# A minibinder against a fungal HPt domain-containing protein

The target, an HPt domain-containing protein from fungi: MEIFSQIQDMDDDDEDDEEGGHEFSKGIVWGYFEQAENTFKSMEEAIAEPSLSKLSSLGHFLKGSSAALGIIKLQDSCEKMQHYGNLRDEEVGAPLTEDEALKRIKVLLADCKRDYAVANRWLRRLYGEEI

The starting minibinder, 93 residues long: PPPSRLSRSLKDRILRFLHLVVIVTRSGRPFRLALAYGERMDRLSFDEVRAFLRRQIRILRENIDPEKRSLIRKLIRFARRLLREVDEEERRQ

Computed backbone of the complex, before any changes:
Amino acid sequence: MEIFSQIQDMDDDDEDDEEGGHEFSKGIVWGYFEQAENTFKSMEEAIAEPSLSKLSSLGHFLKGSSAALGIIKLQDSCEKMQHYGNLRDEEVGAPLTEDEALKRIKVLLADCKRDYAVANRWLRRLYGEEI
Amino acid sequence: PPPSRLSRSLKDRILRFLHLVVIVTRSGRPFRLALAYGERMDRLSFDEVRAFLRRQIRILRENIDPEKRSLIRKLIRFARRLLREVDEEERRQ
């Protein structure tokens, strides 16, 4: 994945302080894991005490972090959540009711968690730390 | 002052830097700046781009989490390299 390999290139630029290679990229990845998991919890809360504007903001937030690491499926799902939270279906250019948007976001969050689990396992395997 | 004409490669690297800062600091403030920066980067002067990068360095220095000190140091080095690239880009124009 070209984007992620650019982050790994930063491991090789400067190794003044740490041994073991890959420490920079691994630190970024584990920070992302924490950020993503906290964001999923916030999304669940924003579904339960419904706030579509909060869900849109959370989707936009995780979309950017996922894009930075090249996690395309999660990036795409978060983009849809961002738009559904704004009461829009951008694939057909049509508005959504709040009830319909919330229903779609519930399904989309499940998709996000599956895509995240795949990416999480792949990244853990890359660094030799499978759960 | 006239807008900067940053190469696409440099713009992409600055944007990625901002998202990495968000990941490390767990702060929403850099995220809002990344949004605004992405939408307005072509409108910013070279001075404004440099000021923005220096502000991110200050945010990173204010992070006192000892577990992230090595990561923060590397991100500051990355930001300083970006500052030099912005200077070089300005000189080419």

The site was mostly helical. Binder helix 1 lay across target I28, G31, Y32, G64, S65 and A68, a surface rich in small or nonpolar residues. Helix 2 flanked it at target H60 and F61, while helix 4 covered target M10 and F24, beside an acidic loop.

All structures and binding effects described here were computed, and none was measured. Each variant was made from the best design up to that point, the parent, and compared with it.

## Helices 4 and 1, from target F24 to G64

The first variant changed L to Q at position 71, where the leucine rested against target F24 and G27. With this edit, the modelled complex appeared about as stable as the parent's. Glutamine reached the same residues, so its methylene groups probably supplied what packing was needed. The leucine stayed.

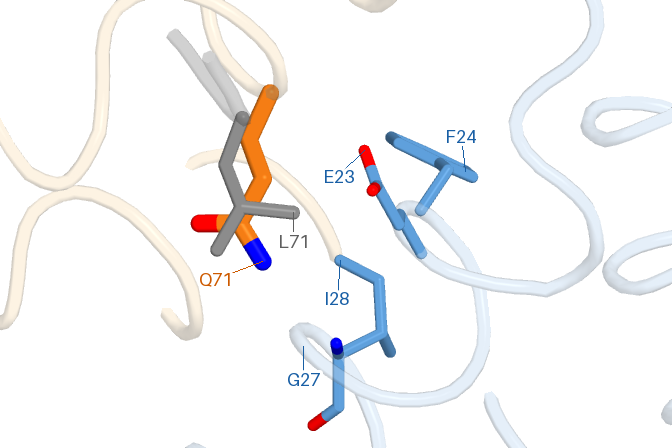
L to Q at position 71, with the old side chain gray, the new one orange, and target E23, F24, G27 and I28 blue. Only one of the repeated predictions is pictured each time, with dashes for its possible hydrogen bonds; the text goes by what most predictions agree on, which may be fewer bonds.

In helix 1, H to T at position 19 replaced a histidine lying against target G64. Predicted binding dropped sharply, and the variant could not be placed reliably on the target. Glycine leaves a helix backbone exposed, and a flat ring may cover that spot in a way that short, branched threonine cannot.

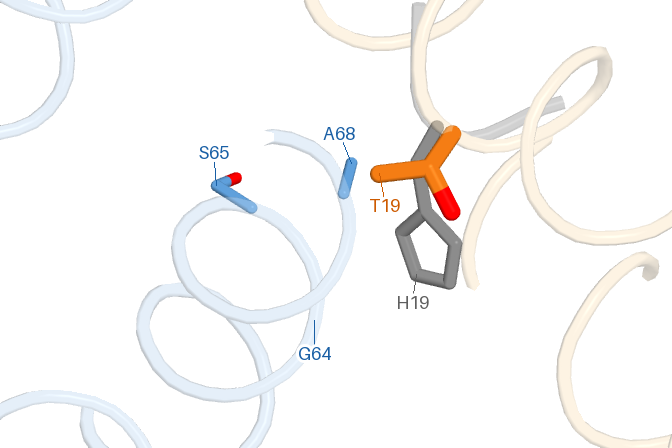
H to T at position 19, with target G64, S65 and A68.

Next came S to G at position 70, whose serine only grazed target E23. If tested, this variant would be expected to come out level with the parent. Glycine made no lasting contact, which suggested that the serine had contributed little. The edit was not kept.

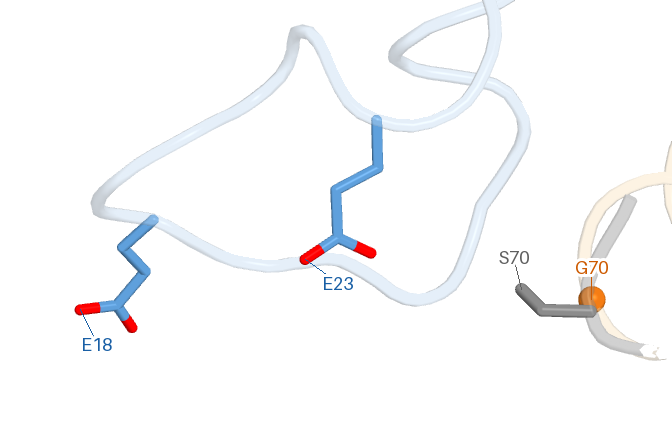
S to G at position 70, with target E18 and E23.

The same lightly engaged serine was then edited from S to Y at position 70. The model indicated improved binding, and this variant became the parent. The tyrosine lay against target E23 and F24, and binder L20 picked up target I7. A large ring presumably bridged a gap that neither serine nor glycine could span.

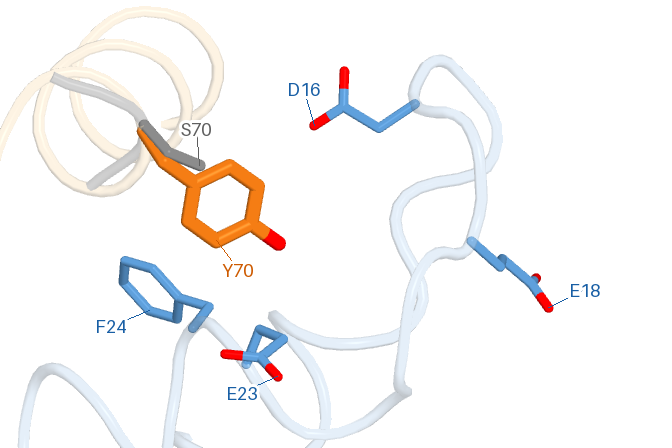
S to Y at position 70, with target D16, E18, E23 and F24.

## Along helix 1

One variant combined I to R at position 23 with V to F at position 24. The isoleucine sat against target G31, Y32 and S65, while the valine just brushed target I28. The pair was flagged for a large predicted loss of affinity, with no dependable binding mode. Burying a charge at position 23 was a plausible cause, though the added bulk at 24 could also have contributed.

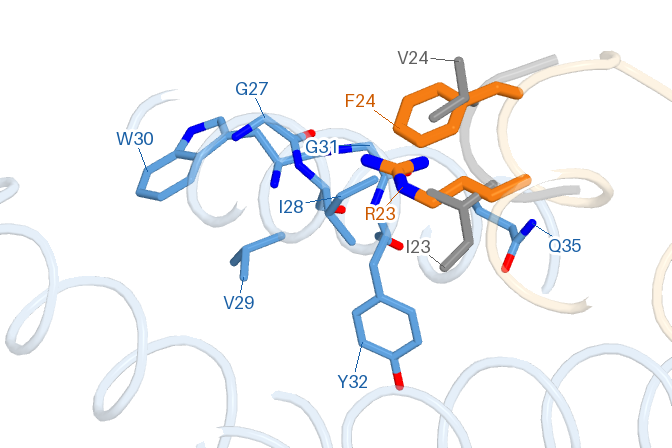
I to R at position 23 and V to F at position 24, laid onto the parent's pose near target I28, G31, Y32 and Q35.

Another paired H to T at position 19 with L to Y at position 75. In this parent the histidine touched target G64 and A68, and the leucine touched target F24. The computed complex appeared far less stable, and its geometry was uncertain. The threonine had been very damaging alone, so little could be inferred about the tyrosine.

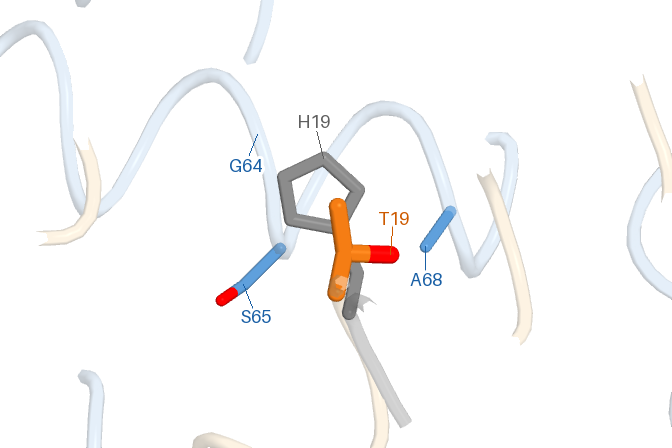
H to T at position 19, laid onto the parent's pose near target G64, S65 and A68.

The edit R to Y at position 16 replaced an arginine that leaned on target I3 and A68 and hydrogen-bonded to target Q6 and the A68 backbone. Predicted binding dropped. Tyrosine contacted target I3, Q6 and I7 and bonded to the I7 backbone, while binder L20 gained target F24. These contacts apparently did not make up for the arginine's polar links across the site, and the arginine stayed.

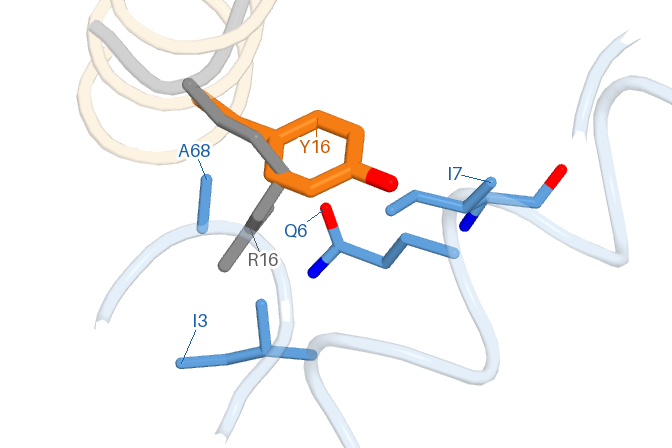
R to Y at position 16, with target I3, Q6, I7 and A68.

## Helix 4 and the acidic loop

With Y to F at position 70, the ring lying on target E23 and F24 lost its hydroxyl. The model returned essentially unaltered binding. Phenylalanine kept the same partners, supporting the idea that the ring accounted for the earlier gain. The parent retained tyrosine.

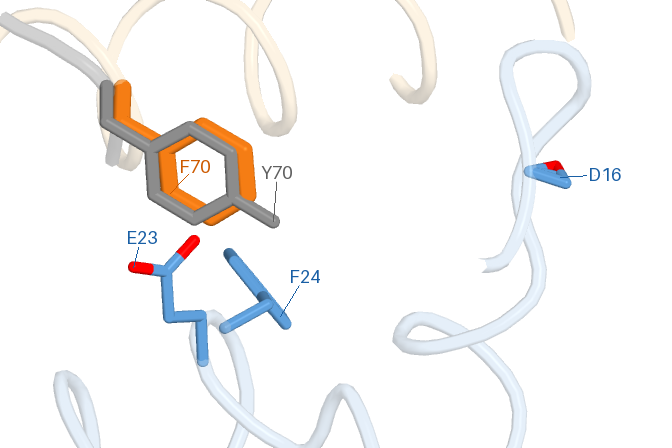
Y to F at position 70, with target D16, E23 and F24.

Further along, F to E at position 78 put an acid in place of a ring that touched target M10. The prediction flagged little or no change in affinity. Glutamate still met the methionine, probably through its aliphatic stem, so an aromatic ring seemed unnecessary here. The parent was unchanged.

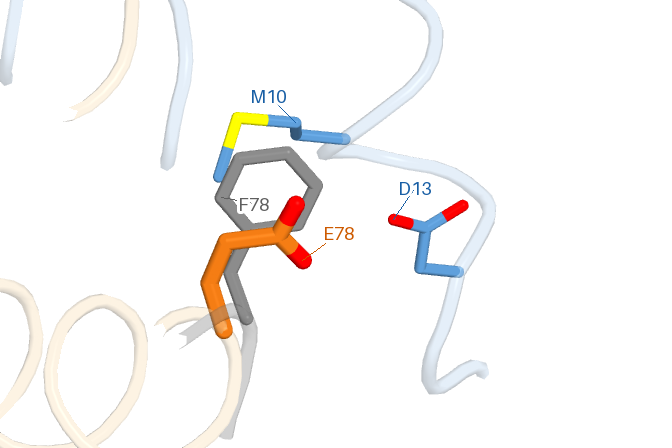
F to E at position 78, with target M10 and D13.

The next variant joined K to E at position 74 with F to V at position 78. The lysine formed a salt bridge with target D13 and lay along target F24, and the phenylalanine met target M10. Carrying both edits, the modelled complex appeared much less stable and had no trustworthy arrangement. Charge reversal beside an acidic stretch was the likelier culprit, but neither edit was tried alone, and valine is also a poor helix former.

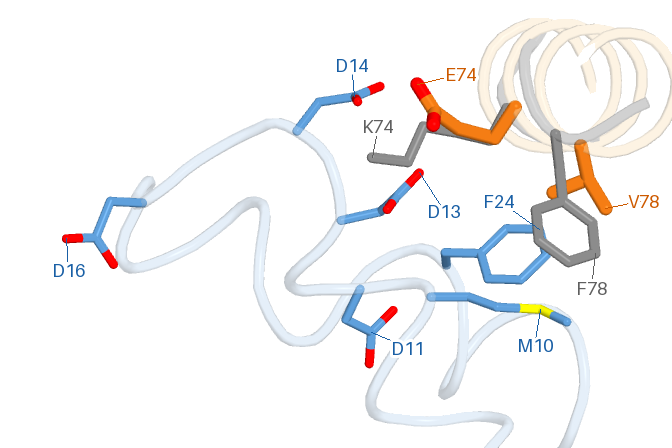
K to E at position 74 and F to V at position 78, with target M10, D13, D14 and F24.

Then L to K at position 75 altered another of the side chains resting on target F24. Computed binding fell steeply, and the binder's placement became unreliable. The likely cost was forcing an ammonium group into a nonpolar contact, which may also have disturbed the binder's own packing.

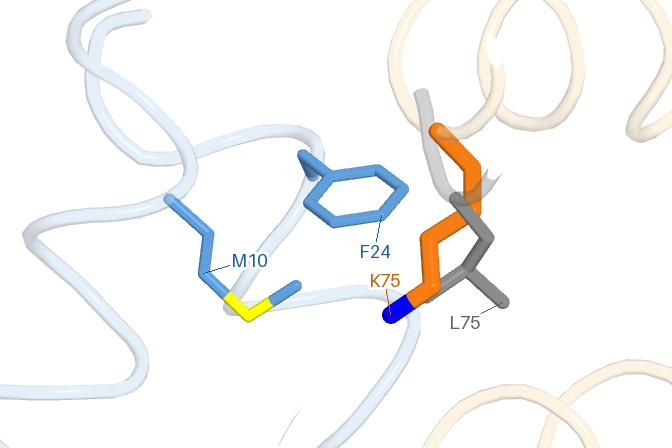
L to K at position 75, with target M10 and F24.

## The middle of helix 1

The edit I to H at position 23 replaced the side chain nestled among target G31, Y32 and S65. In a test, this variant would be expected to fall far behind the parent. No convincing complex emerged. As with the arginine-containing variant, the result suggested a snug spot poorly suited to a polar residue of a different shape.

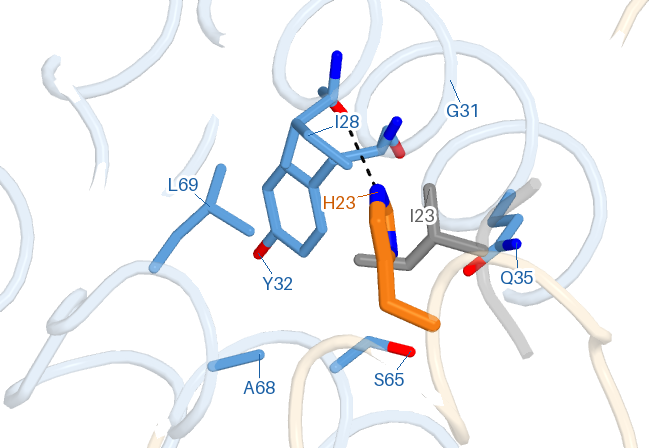
I to H at position 23, with target I28, G31, Y32 and S65.

On either side of that residue, V to T at position 22 was combined with V to Y at position 24. The first valine contacted target F61, and the second scarcely reached target I28. The model reported severely impaired binding and left the orientation unresolved. A hydroxyl against the target's ring, crowding at position 24, or both could have been responsible.

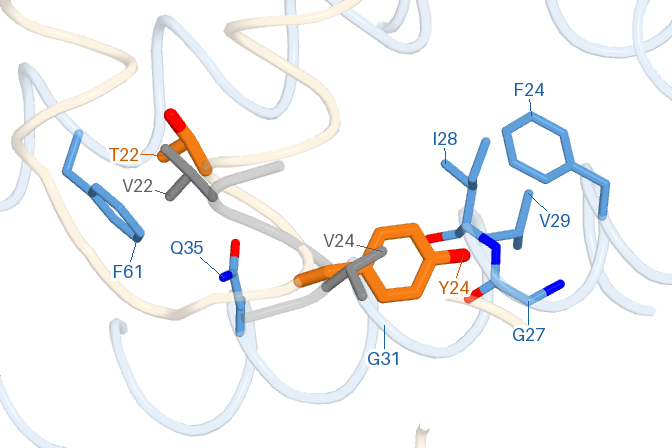
V to T at position 22 and V to Y at position 24, with target G27, I28, Q35 and F61.

With L to D at position 20, a leucine touching target I7 became a short acid. This was flagged for a large loss of predicted affinity, without a reliable bound structure. Among the surrounding hydrophobic residues, a carboxylate would probably shed its water and find no partner in return.

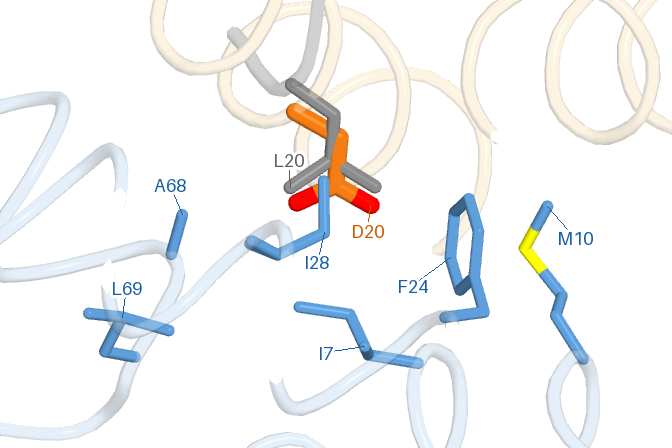
L to D at position 20, with target I7, M10, F24, I28, A68 and L69.

The edit V to I at position 22 added a carbon to the side chain facing target F61. The modelled complex appeared as stable as the parent's. Isoleucine held that contact, while binder L20 lost target I7. The extra carbon seemed to fit without adding anything useful, and valine was retained.

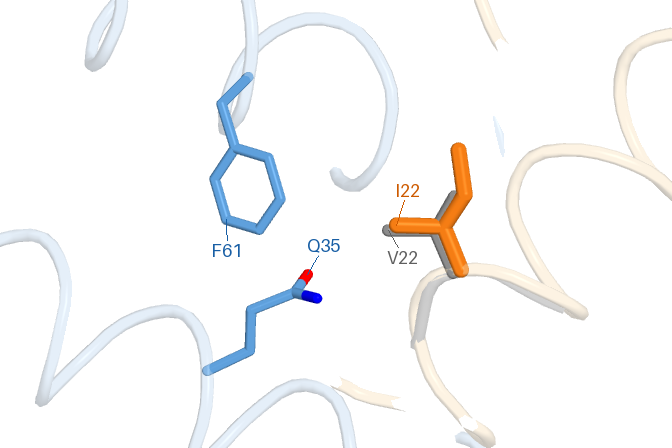
V to I at position 22, with target Q35 and F61.

## Helix 2, opposite target H60 and F61

In helix 2, G to E at position 38 introduced a side chain where there had been no persistent target contact. The computed complex appeared far more stable, and this variant became the parent. The glutamate hydrogen-bonded to target H60 and formed a salt bridge with target K63. Elsewhere, binder Y70 gained a hydrogen bond to target D17, and binder H19 lost target A68. Charge complementarity was the obvious reading, although replacing glycine may also have steadied the helix.

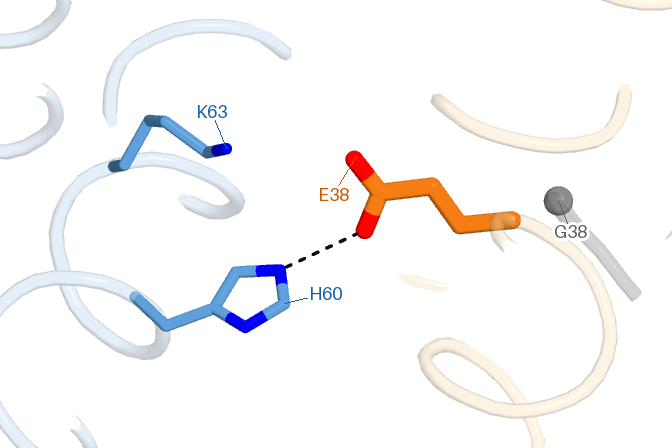
G to E at position 38, with target H60 and K63.

On that background, F to Y at position 31 came together with F to E at position 78. The old rings touched target F61 and M10, respectively. Predicted binding rose, and both edits were carried forward.

Binder Y31 stayed against target F61 and added a hydrogen bond to its backbone, while binder E78 kept target M10 but sat near the like charge of target D13. Binder R16 also gained target I3 and A67, and binder L20 gained target I28. Since the glutamate alone had been neutral in an earlier parent, the new hydroxyl plausibly helped, but the tyrosine was never tried separately and the gain belonged to the pair.

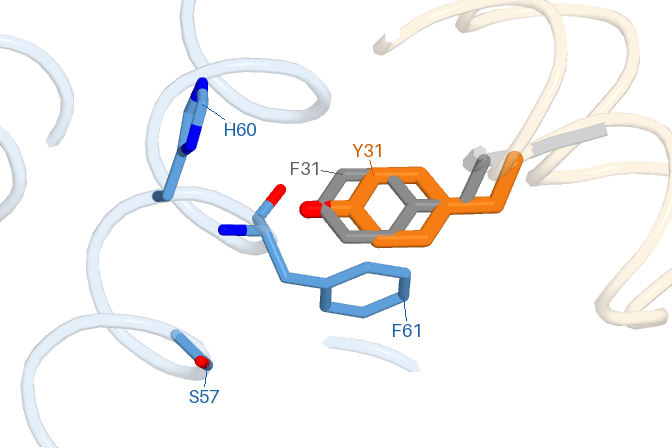
F to Y at position 31, with target S57, H60 and F61.

## The binder loop beside target E34

The edit R to T at position 26 removed an arginine that formed a salt bridge with target E34. If tested, the variant would be expected to roughly match the parent. Threonine found no stable partner on the target, so the bridge was probably worth little, as is common for ion pairs open to water. The arginine stayed.

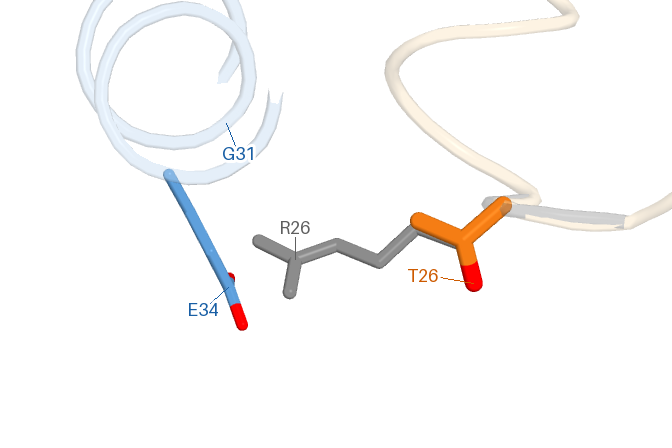
R to T at position 26, with target G31 and E34.

With R to G at position 26, the side chain paired with target E34 was removed altogether. The model again gave about the same binding, and the parent stood. Glycine did not engage the target, and packing was lost between binder L20 and target I28 and between binder E38 and target H60. The contacts did not explain why those losses went unpenalized, but the loop's salt bridge again looked dispensable.

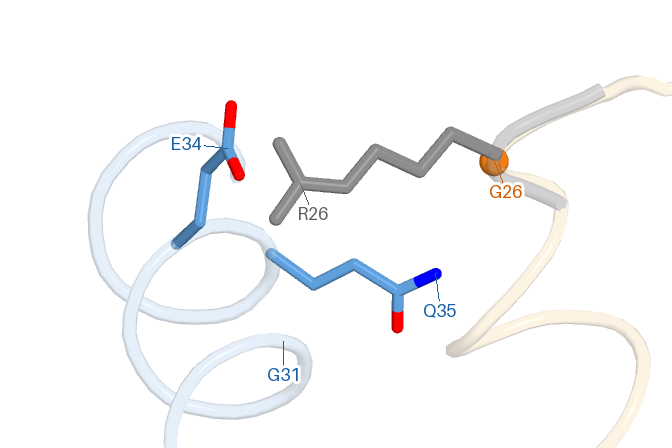
R to G at position 26, with target G31, E34 and Q35.

## The whole interface

The best design carried F to Y at position 31, G to E at position 38, S to Y at position 70 and F to E at position 78. It was predicted to bind far better than the start, with a confidently modelled interface.

Its sequence: PPPSRLSRSLKDRILRFLHLVVIVTRSGRPYRLALAYEERMDRLSFDEVRAFLRRQIRILRENIDPEKRYLIRKLIREARRLLREVDEEERRQ

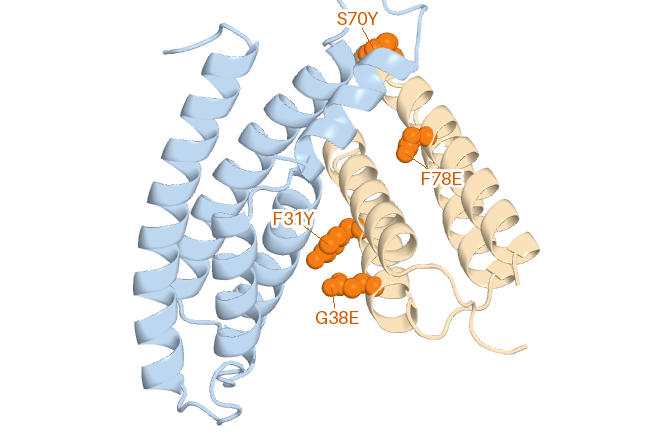
The final complex, with the target pale blue, the binder pale orange, and side chains that differ from the start as orange spheres.

The predictions favored a closely fitted helix 1, with aliphatic side chains at binder positions 20 and 23, valine or isoleucine at 22 against target F61, histidine at 19 over target G64, and arginine at 16 reaching target Q6. Around target F24, they favored an aromatic ring at binder position 70, leucine at 75 and probably lysine at 74, which also met the acidic stretch. On helix 2, glutamate at 38, facing target H60 and K63, gave the largest predicted gain, and tyrosine at 31 was part of a favorable pair.

Binder positions 26, 71 and 78 tolerated the single edits tried. The predictions argued against charged or polar replacements at 20, 23 and 75, threonine at 19 and tyrosine at 16. Less certainly, because the evidence came only from paired edits, they also disfavored an acid at 74 and a large ring at 24.